The target is an ArnR1-like winged helix-turn-helix domain-containing protein from unclassified Nitrososphaerota.

Target sequence: MKSVFANRKKRSRDEIIASILFTAKQGTSKTGIMYANYLSFSQLNKYLIFGVKSKIIYLNGDGKYFTTPKGLEYLKCFEEVHNIENSAVAKRKLLDEILAGEDYT

Starting binder: SRKEYFERQKKLRKDDTPEDVKENLILAVIFFVEDVEIAVKNSKRKGESPEELAKKLEKLIDDFEFHLKVIKYLFKQALSQ

Predicted starting complex, target first:
Amino acid sequence: MKSVFANRKKRSRDEIIASILFTAKQGTSKTGIMYANYLSFSQLNKYLIFGVKSKIIYLNGDGKYFTTPKGLEYLKCFEEVHNIENSAVAKRKLLDEILAGEDYT
Amino acid sequence: SRKEYFERQKKLRKDDTPEDVKENLILAVIFFVEDVEIAVKNSKRKGESPEELAKKLEKLIDDFEFHLKVIKYLFKQALSQ
């Protein structure tokens, strides 16, 4: 991931949400989420508020965030979308390779 | 790691304005206070020893000091642009 996106400035919202949900699967503090996902405090605040409102994470009485069943469903769907996109890219590359060096004349 | 986090913040926040960095500082302070309050509340509920609580608070202080260093750097970076 890092080397592929060397000149990109930021991740998509969905990528950040999925990463947070993955991090919080077994419960973690907000600083744990921040470190694992390279978030600023501003981003952390925004995504945690959104995540709780959307019911994809919840905060327990010990100050730990946990991914909900709805959040796990989001993660599963995100992974499936990612796999479909990778397959499509691979097939497009194959089409280009089959025609490599050919000219439409 | 703290080193990897810091290097990543330098790149991700290179376009931040001084106002953006100020907002992050305010939130860092708010979150630190909240974390200390939670640690104290949990310590009372769980019946932790003073030594156990002190260790947790020291870790929170150390983490806060690290983030203050990051934020100080980001102010200098934002003001140099």
């Amino acid at each position: 991931m890092k080397s592929v996106f060397a000149n990109r400035k930021k991740r998509s919202r969905d990528e950040i949400i999925a990463s947070i949900l993955f991090t919080a699967k077994q419960g973690t503090s907000k600083t744990g989420i921040m470190y694992a996902n390279y978030l600023s405090f501003s981003q952390l605040n925004k995504y945690l508020i959104f995540g709780v409102k959307s019911k994809i994470i919840y905060l327990n009485g010990d100050g730990k965030y946990f991914t909900t069943p709805k959040g796990l469903e989001y993660l599963k769907c995100f992974e499936e979308v990612h796999n479909i996109e990778n397959s499509a890219v691979a097939k497009r590359k194959l089409l280009d390779e089959i025609l490599a060096g050919e000219d439409y004349t | 790691s703290r080193k990897e986090y810091f290097e990543r913040q330098k790149k991700l926040r290179k376009d931040d304005t001084p106002e953006d960095v100020k907002e992050n500082l305010i939130l860092a302070v708010i979150f630190f206070v909240e974390d200390v309050e939670i640690a104290v509340k949990n310590s009372k509920r769980k019946g932790e020893s003073p030594e156990e609580l002190a260790k947790k608070l020291e870790k929170l202080i150390d983490d806060f000091e690290f983030h203050l260093k990051v934020i100080k750097y980001l102010f200098k970076q934002a003001l140099s642009q």

All structures and outcomes here are computed predictions, not laboratory measurements.

The first step pairs R13K with K46N. The binder's R13 packs on target S40 and hydrogen-bonds to Q43, while its K46 grazes target D62. Here is the predicted call: binding is sharply down. No reliable pose emerges, so neither mutation can be singled out, and the starting binder remains the working design.

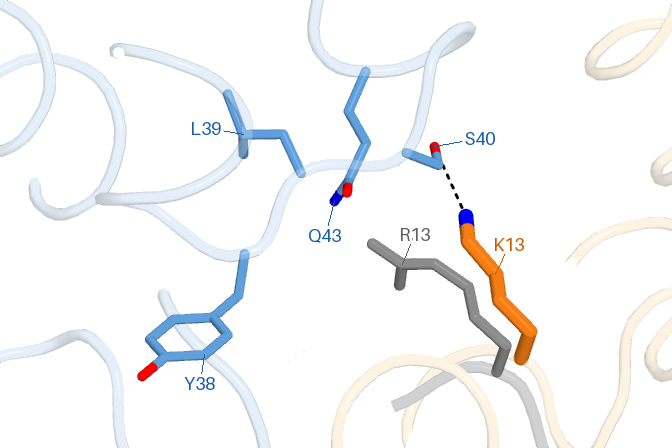
R13K near target Y38, L39, S40 and Q43, with the old side chain in gray, the new in orange and the target in blue. Only one of the repeated predictions is pictured each time, with dashes for its possible hydrogen bonds; a bond that most other predictions lack is treated as absent in the text.

N42V replaces a helix 2 asparagine that hydrogen-bonds to the backbone of target D62. On a quick pass, it seems to help predicted binding. Valine packs against D62 instead, suggesting that a compact nonpolar contact suits this loop better. N42V joins the working design.

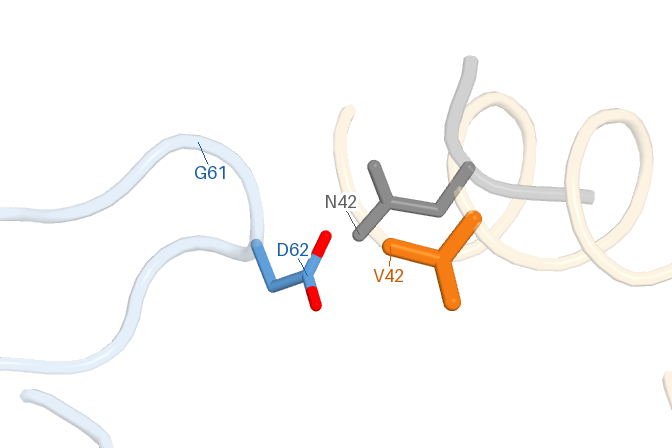
N42V beside target G61 and D62.

Y5R changes a helix 1 tyrosine that rests on target Y35 and Y38 and hydrogen-bonds to the L39 backbone. Introduced into the working design, it produces a large loss in predicted binding. The complex has no trustworthy pose. A flexible, charged side chain is probably a poor substitute for a ring on this aromatic patch.

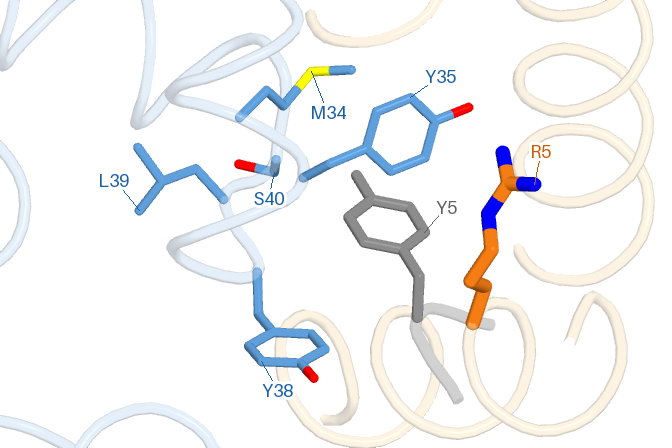
Y5R, laid onto the earlier design's pose, with target M34, Y35, Y38, L39 and S40.

Consider N24S, where the helix 2 asparagine hydrogen-bonds to the backbone of target F41 and S42 and to the S42 side chain. Modelled affinity is greatly lowered. Serine only brushes those residues, and binder R13 loses its bond to target Q43. Serine is likely too short to reproduce the amide's backbone bonds.

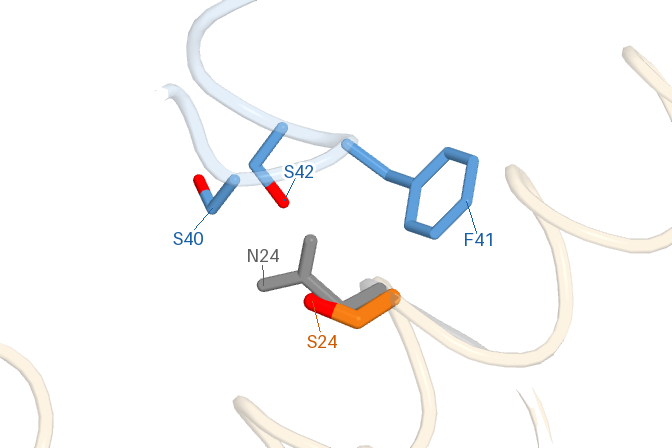
N24S with target S40, F41 and S42.

F31Y adds a hydroxyl to a ring packed against target K30, F41, L44 and N45. The computed call is that binding is flat. Tyrosine keeps that packing and adds a hydrogen bond to N45, which may only repay the cost of taking the hydroxyl out of water. F31 stays.

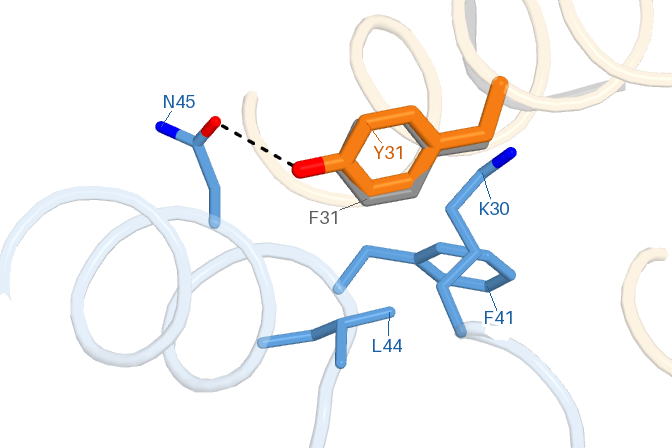
F31Y among target K30, F41, L44 and N45.

Next come R8L and V42Y. Binder R8 packs on target Y38, close to the like charge of R11, and V42 sits against target D62. At a glance, the pair seems to hurt predicted binding badly. With no dependable pose, the contacts cannot say which mutation is responsible.

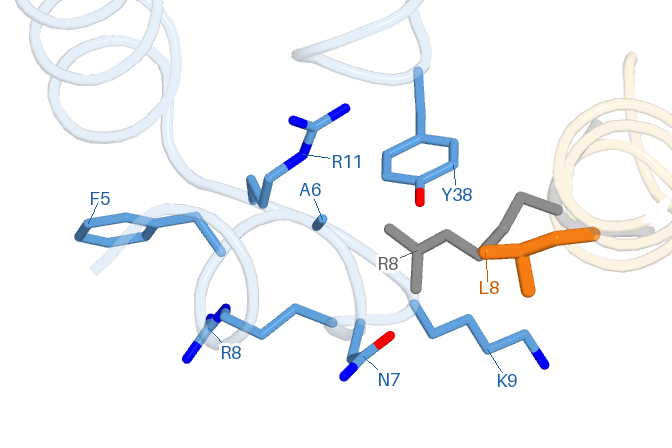
R8L, laid onto the earlier design's pose, with target F5, A6, N7, R8, K9, R11 and Y38.

V42K puts a positive charge in place of the valine touching target D62. In the working design, it produces a steep drop in modelled binding. Lysine hardly reaches D62 and forms no salt bridge. Snug packing appears to matter more here than a nearby opposite charge.

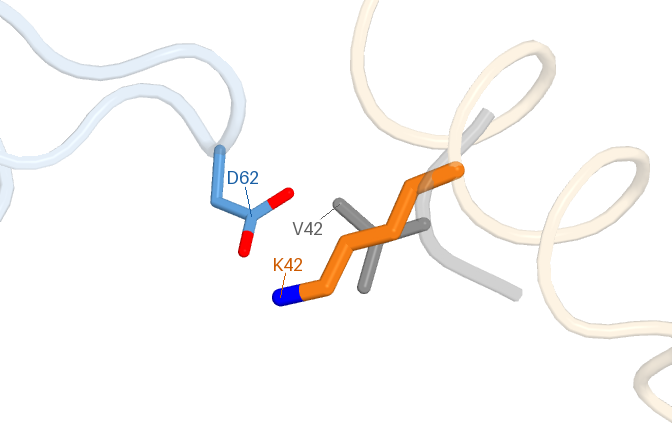
V42K beside target D62.

Take R13H with N24D. Binder R13 contacts target S40 and Q43, and N24 hydrogen-bonds to target F41 and S42. Predicted affinity is lowered. Histidine keeps S40 but loses Q43, while aspartate keeps the S42 bonds but loses the F41 backbone. Either missing bond could account for the decline.

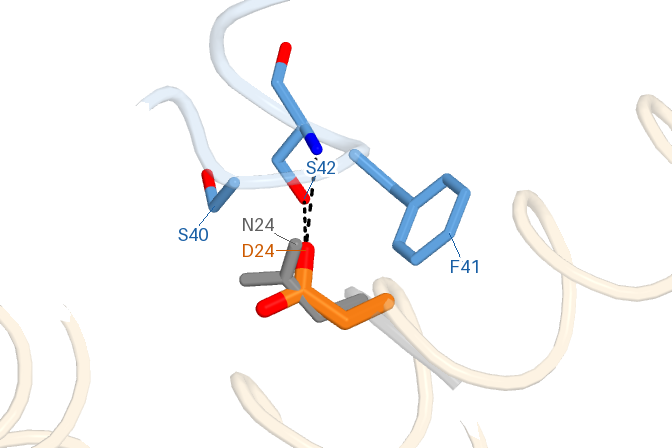
N24D with target S40, F41 and S42.

L12E and I71L change a helix 1 leucine that skims target Y38 and a helix 3 isoleucine that packs on target F41. The prediction: binding is up. E12 lies lightly against target K9, R11 and Y38, L71 only grazes F41, and binder N24 loses its bond to the S42 side chain. Glutamate may suit the positive surroundings, though neither mutation is tested alone. Both are carried forward.

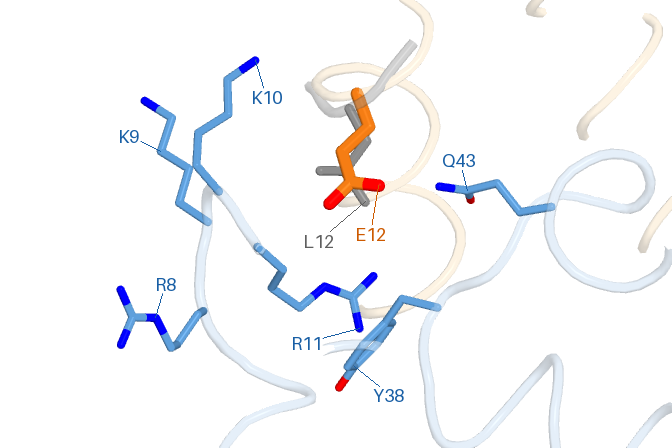
L12E near target R8, K9, K10, R11, Y38 and Q43.

N24S returns alongside I38V. Binder N24 holds the backbone of target F41 and S42, and I38 packs on target G63. In brief, the pair seems to hurt computed binding. Serine bonds to the S42 side chain but misses the backbone, and valine barely reaches D62 and G63. The earlier N24S result makes serine a suspect, though valine may contribute.

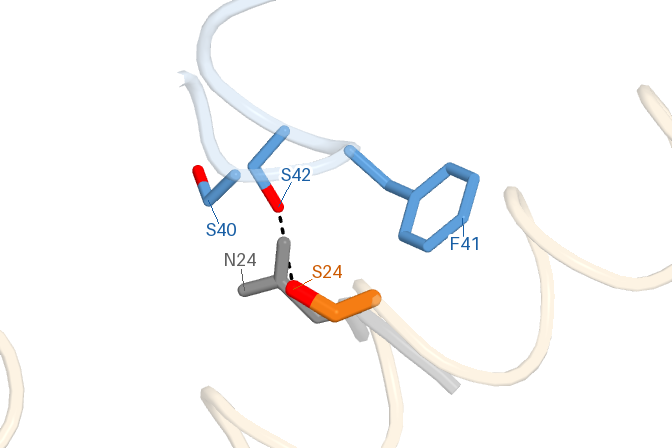
N24S with target S40, F41 and S42.

L27Q and L71P replace a helix 2 leucine packed on target F41, S42 and N45, and the leucine grazing F41. Together they produce a loss in predicted binding. Glutamine gains a hydrogen bond to N45 but gives up S42, and proline makes no lasting target contact. New contacts elsewhere do not compensate. Proline may disturb helix 3, or position 27 may prefer a nonpolar side chain.

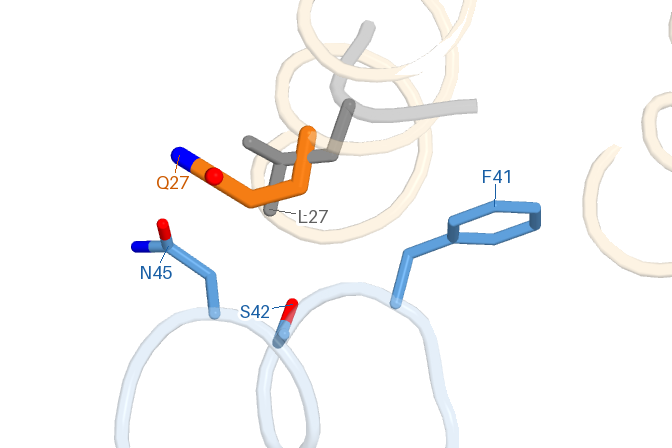
L27Q with target F41, S42 and N45.

Now consider S1G and P18V, at binder positions with no steady target contact. Modelled affinity is neither raised nor lowered. The new residues also stay clear of the target, which plausibly explains the tie, and neither is kept.

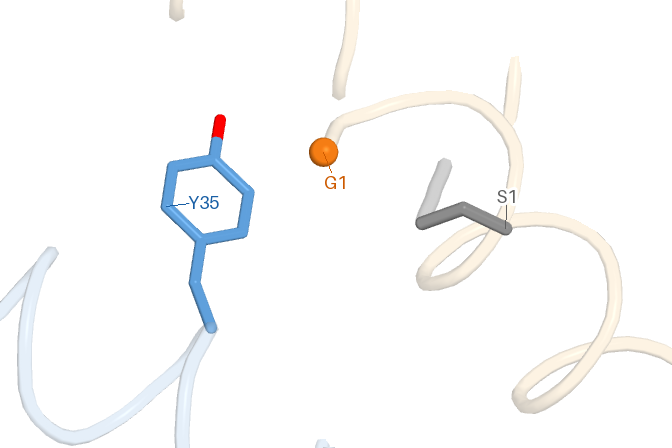
S1G, shown with target Y35.

E12Y and L27M replace the glutamate near target K9, R11 and Y38 and the leucine on target F41, S42 and N45. Here the modelled call is that binding is down. Tyrosine packs on R11 and Y38, and binder D63 gains contact with target Y35, but methionine loses S42. Losing glutamate's charge or leucine's shape may outweigh the added packing.

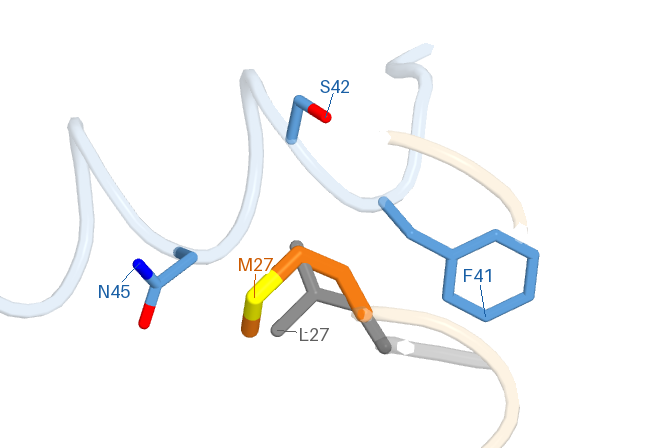
L27M with target F41, S42 and N45.

Q9E alters a helix 1 glutamine that hydrogen-bonds to the backbone of target Y38. The quick verdict is that it seems to hurt predicted binding severely. Glutamate merely brushes Y38, L39 and S40, and binder F66 comes off target Y35. Glutamine can donate a hydrogen bond to a backbone carbonyl and charged glutamate cannot, which is the likely reason.

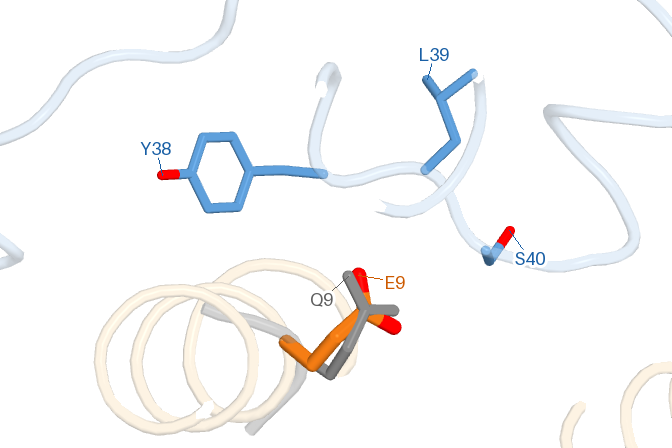
Q9E with target Y38, L39 and S40.

L27H and R45I change the leucine on target F41, S42 and N45 and an arginine salt-bridged to target D62. Added to the working design, they produce a loss in computed binding. Histidine bonds to N45 but leaves S42, and isoleucine has no steady target contact. Binder K46 also loses a salt bridge to D62, and F66 leaves target Y35. Although binder E12 gains a bridge to target R11, the lost pairing at D62 is a plausible cost.

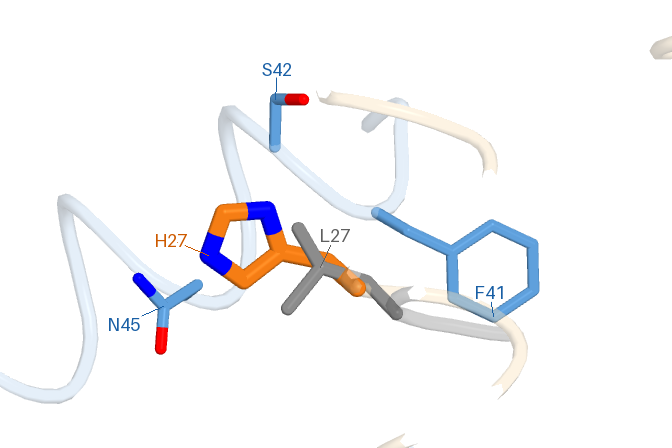
L27H with target F41, S42 and N45.

Take R8K with F31L. Binder R8 now hydrogen-bonds to the backbone of target A6 and R8 as well as packing on Y38, while F31 lies against target K30, F41, L44 and N45. Predicted affinity is lowered a great deal. Lysine stays on Y38 but drops the backbone bonds, and leucine loses L44 and N45. Both smaller side chains give up contacts, so either could be responsible.

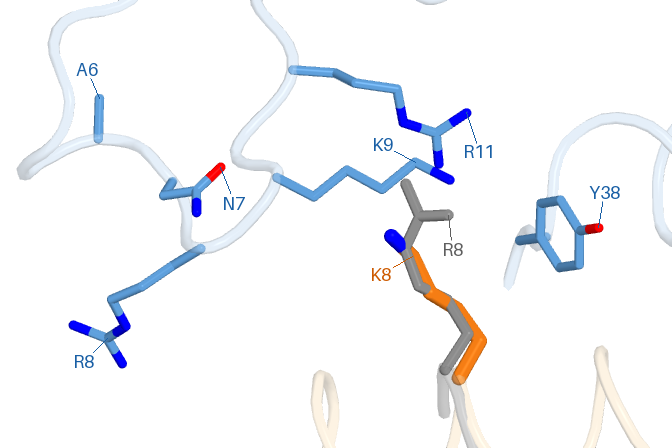
R8K with target A6, N7, R8, K9, R11 and Y38.

P50K and D63T change helix 3 residues that have no steady contact with the target. The computed call: binding is up. K50 stays clear of the target, and T63 lightly touches target T31 and Y35. Binder Y5 gains packing on target L39, while E4 loses a hydrogen bond to target Y38. These shifts explain little, and the benefit may lie in a more stable helix. Both mutations enter the working design.

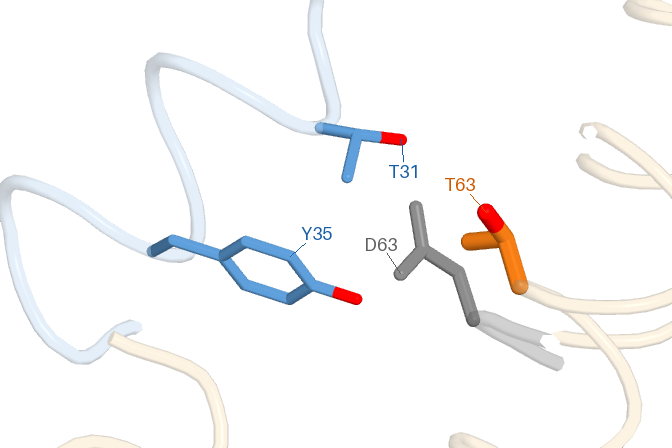
D63T near target T31 and Y35.

R13Q replaces an arginine that by now only skims target S40 and Q43. On a quick pass, it seems to hurt modelled binding. Glutamine retains just a faint contact with S40. So small a contact change hardly explains the result, though arginine's reach toward Q43 may matter. R13 stays.

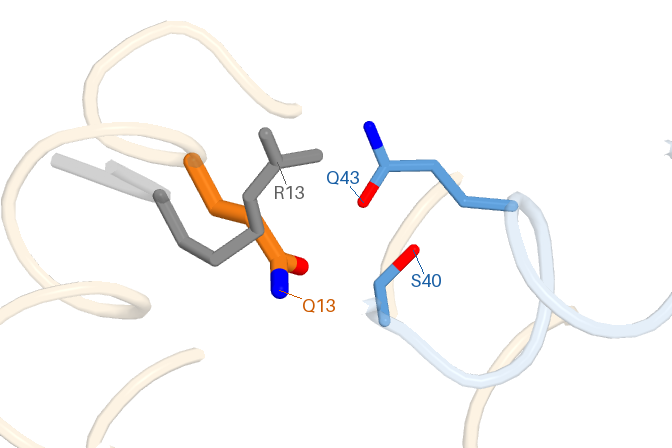
R13Q with target S40 and Q43.

The best design overall carries L12E, N42V, P50K, D63T and I71L. It is predicted to bind far better than the starting binder, with a confidently modelled interface.

Final binder: SRKEYFERQKKERKDDTPEDVKENLILAVIFFVEDVEIAVKVSKRKGESKEELAKKLEKLIDTFEFHLKVLKYLFKQALSQ

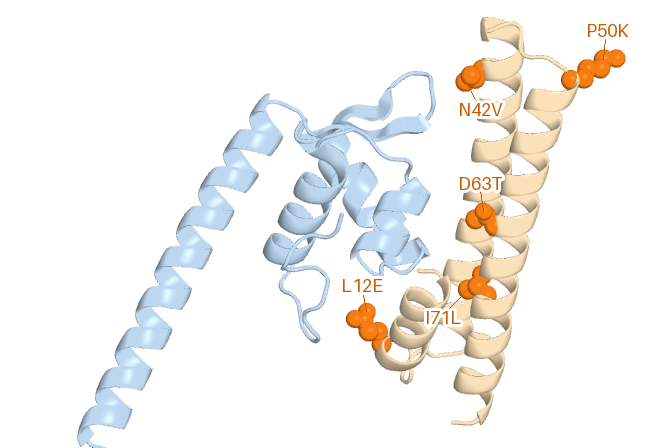
The final complex, with the target in pale blue, the binder in pale orange and the side chains that differ from the start as orange spheres.

The predictions favor a binder that covers target F41 and its neighbors with leucine at 27 and an aromatic ring at 31, and that sets Y5 against target Y35 and Y38. Binder A28, F66 and H67 add to this packing, and E34 and D35 pair with target K30, though these positions go untested.

The exposed target backbone favors the amides of Q9 and N24. Arginine is the best-supported choice at 13 and, on evidence from paired mutations, at 8. Near target D62, the predictions favor compact valine at 42, with R45 and K46 supplying positive charge. Glutamate at 12, beside the target's basic loop, is a more tentative preference.

They disfavor arginine at 5, glutamate at 9, serine at 24 and lysine at 42. Every replacement for L27 also falls short, although always with a second mutation. An extra hydrogen bond to target N45 never comes with a predicted gain, so the safer choice is to preserve the packing and the backbone bonds.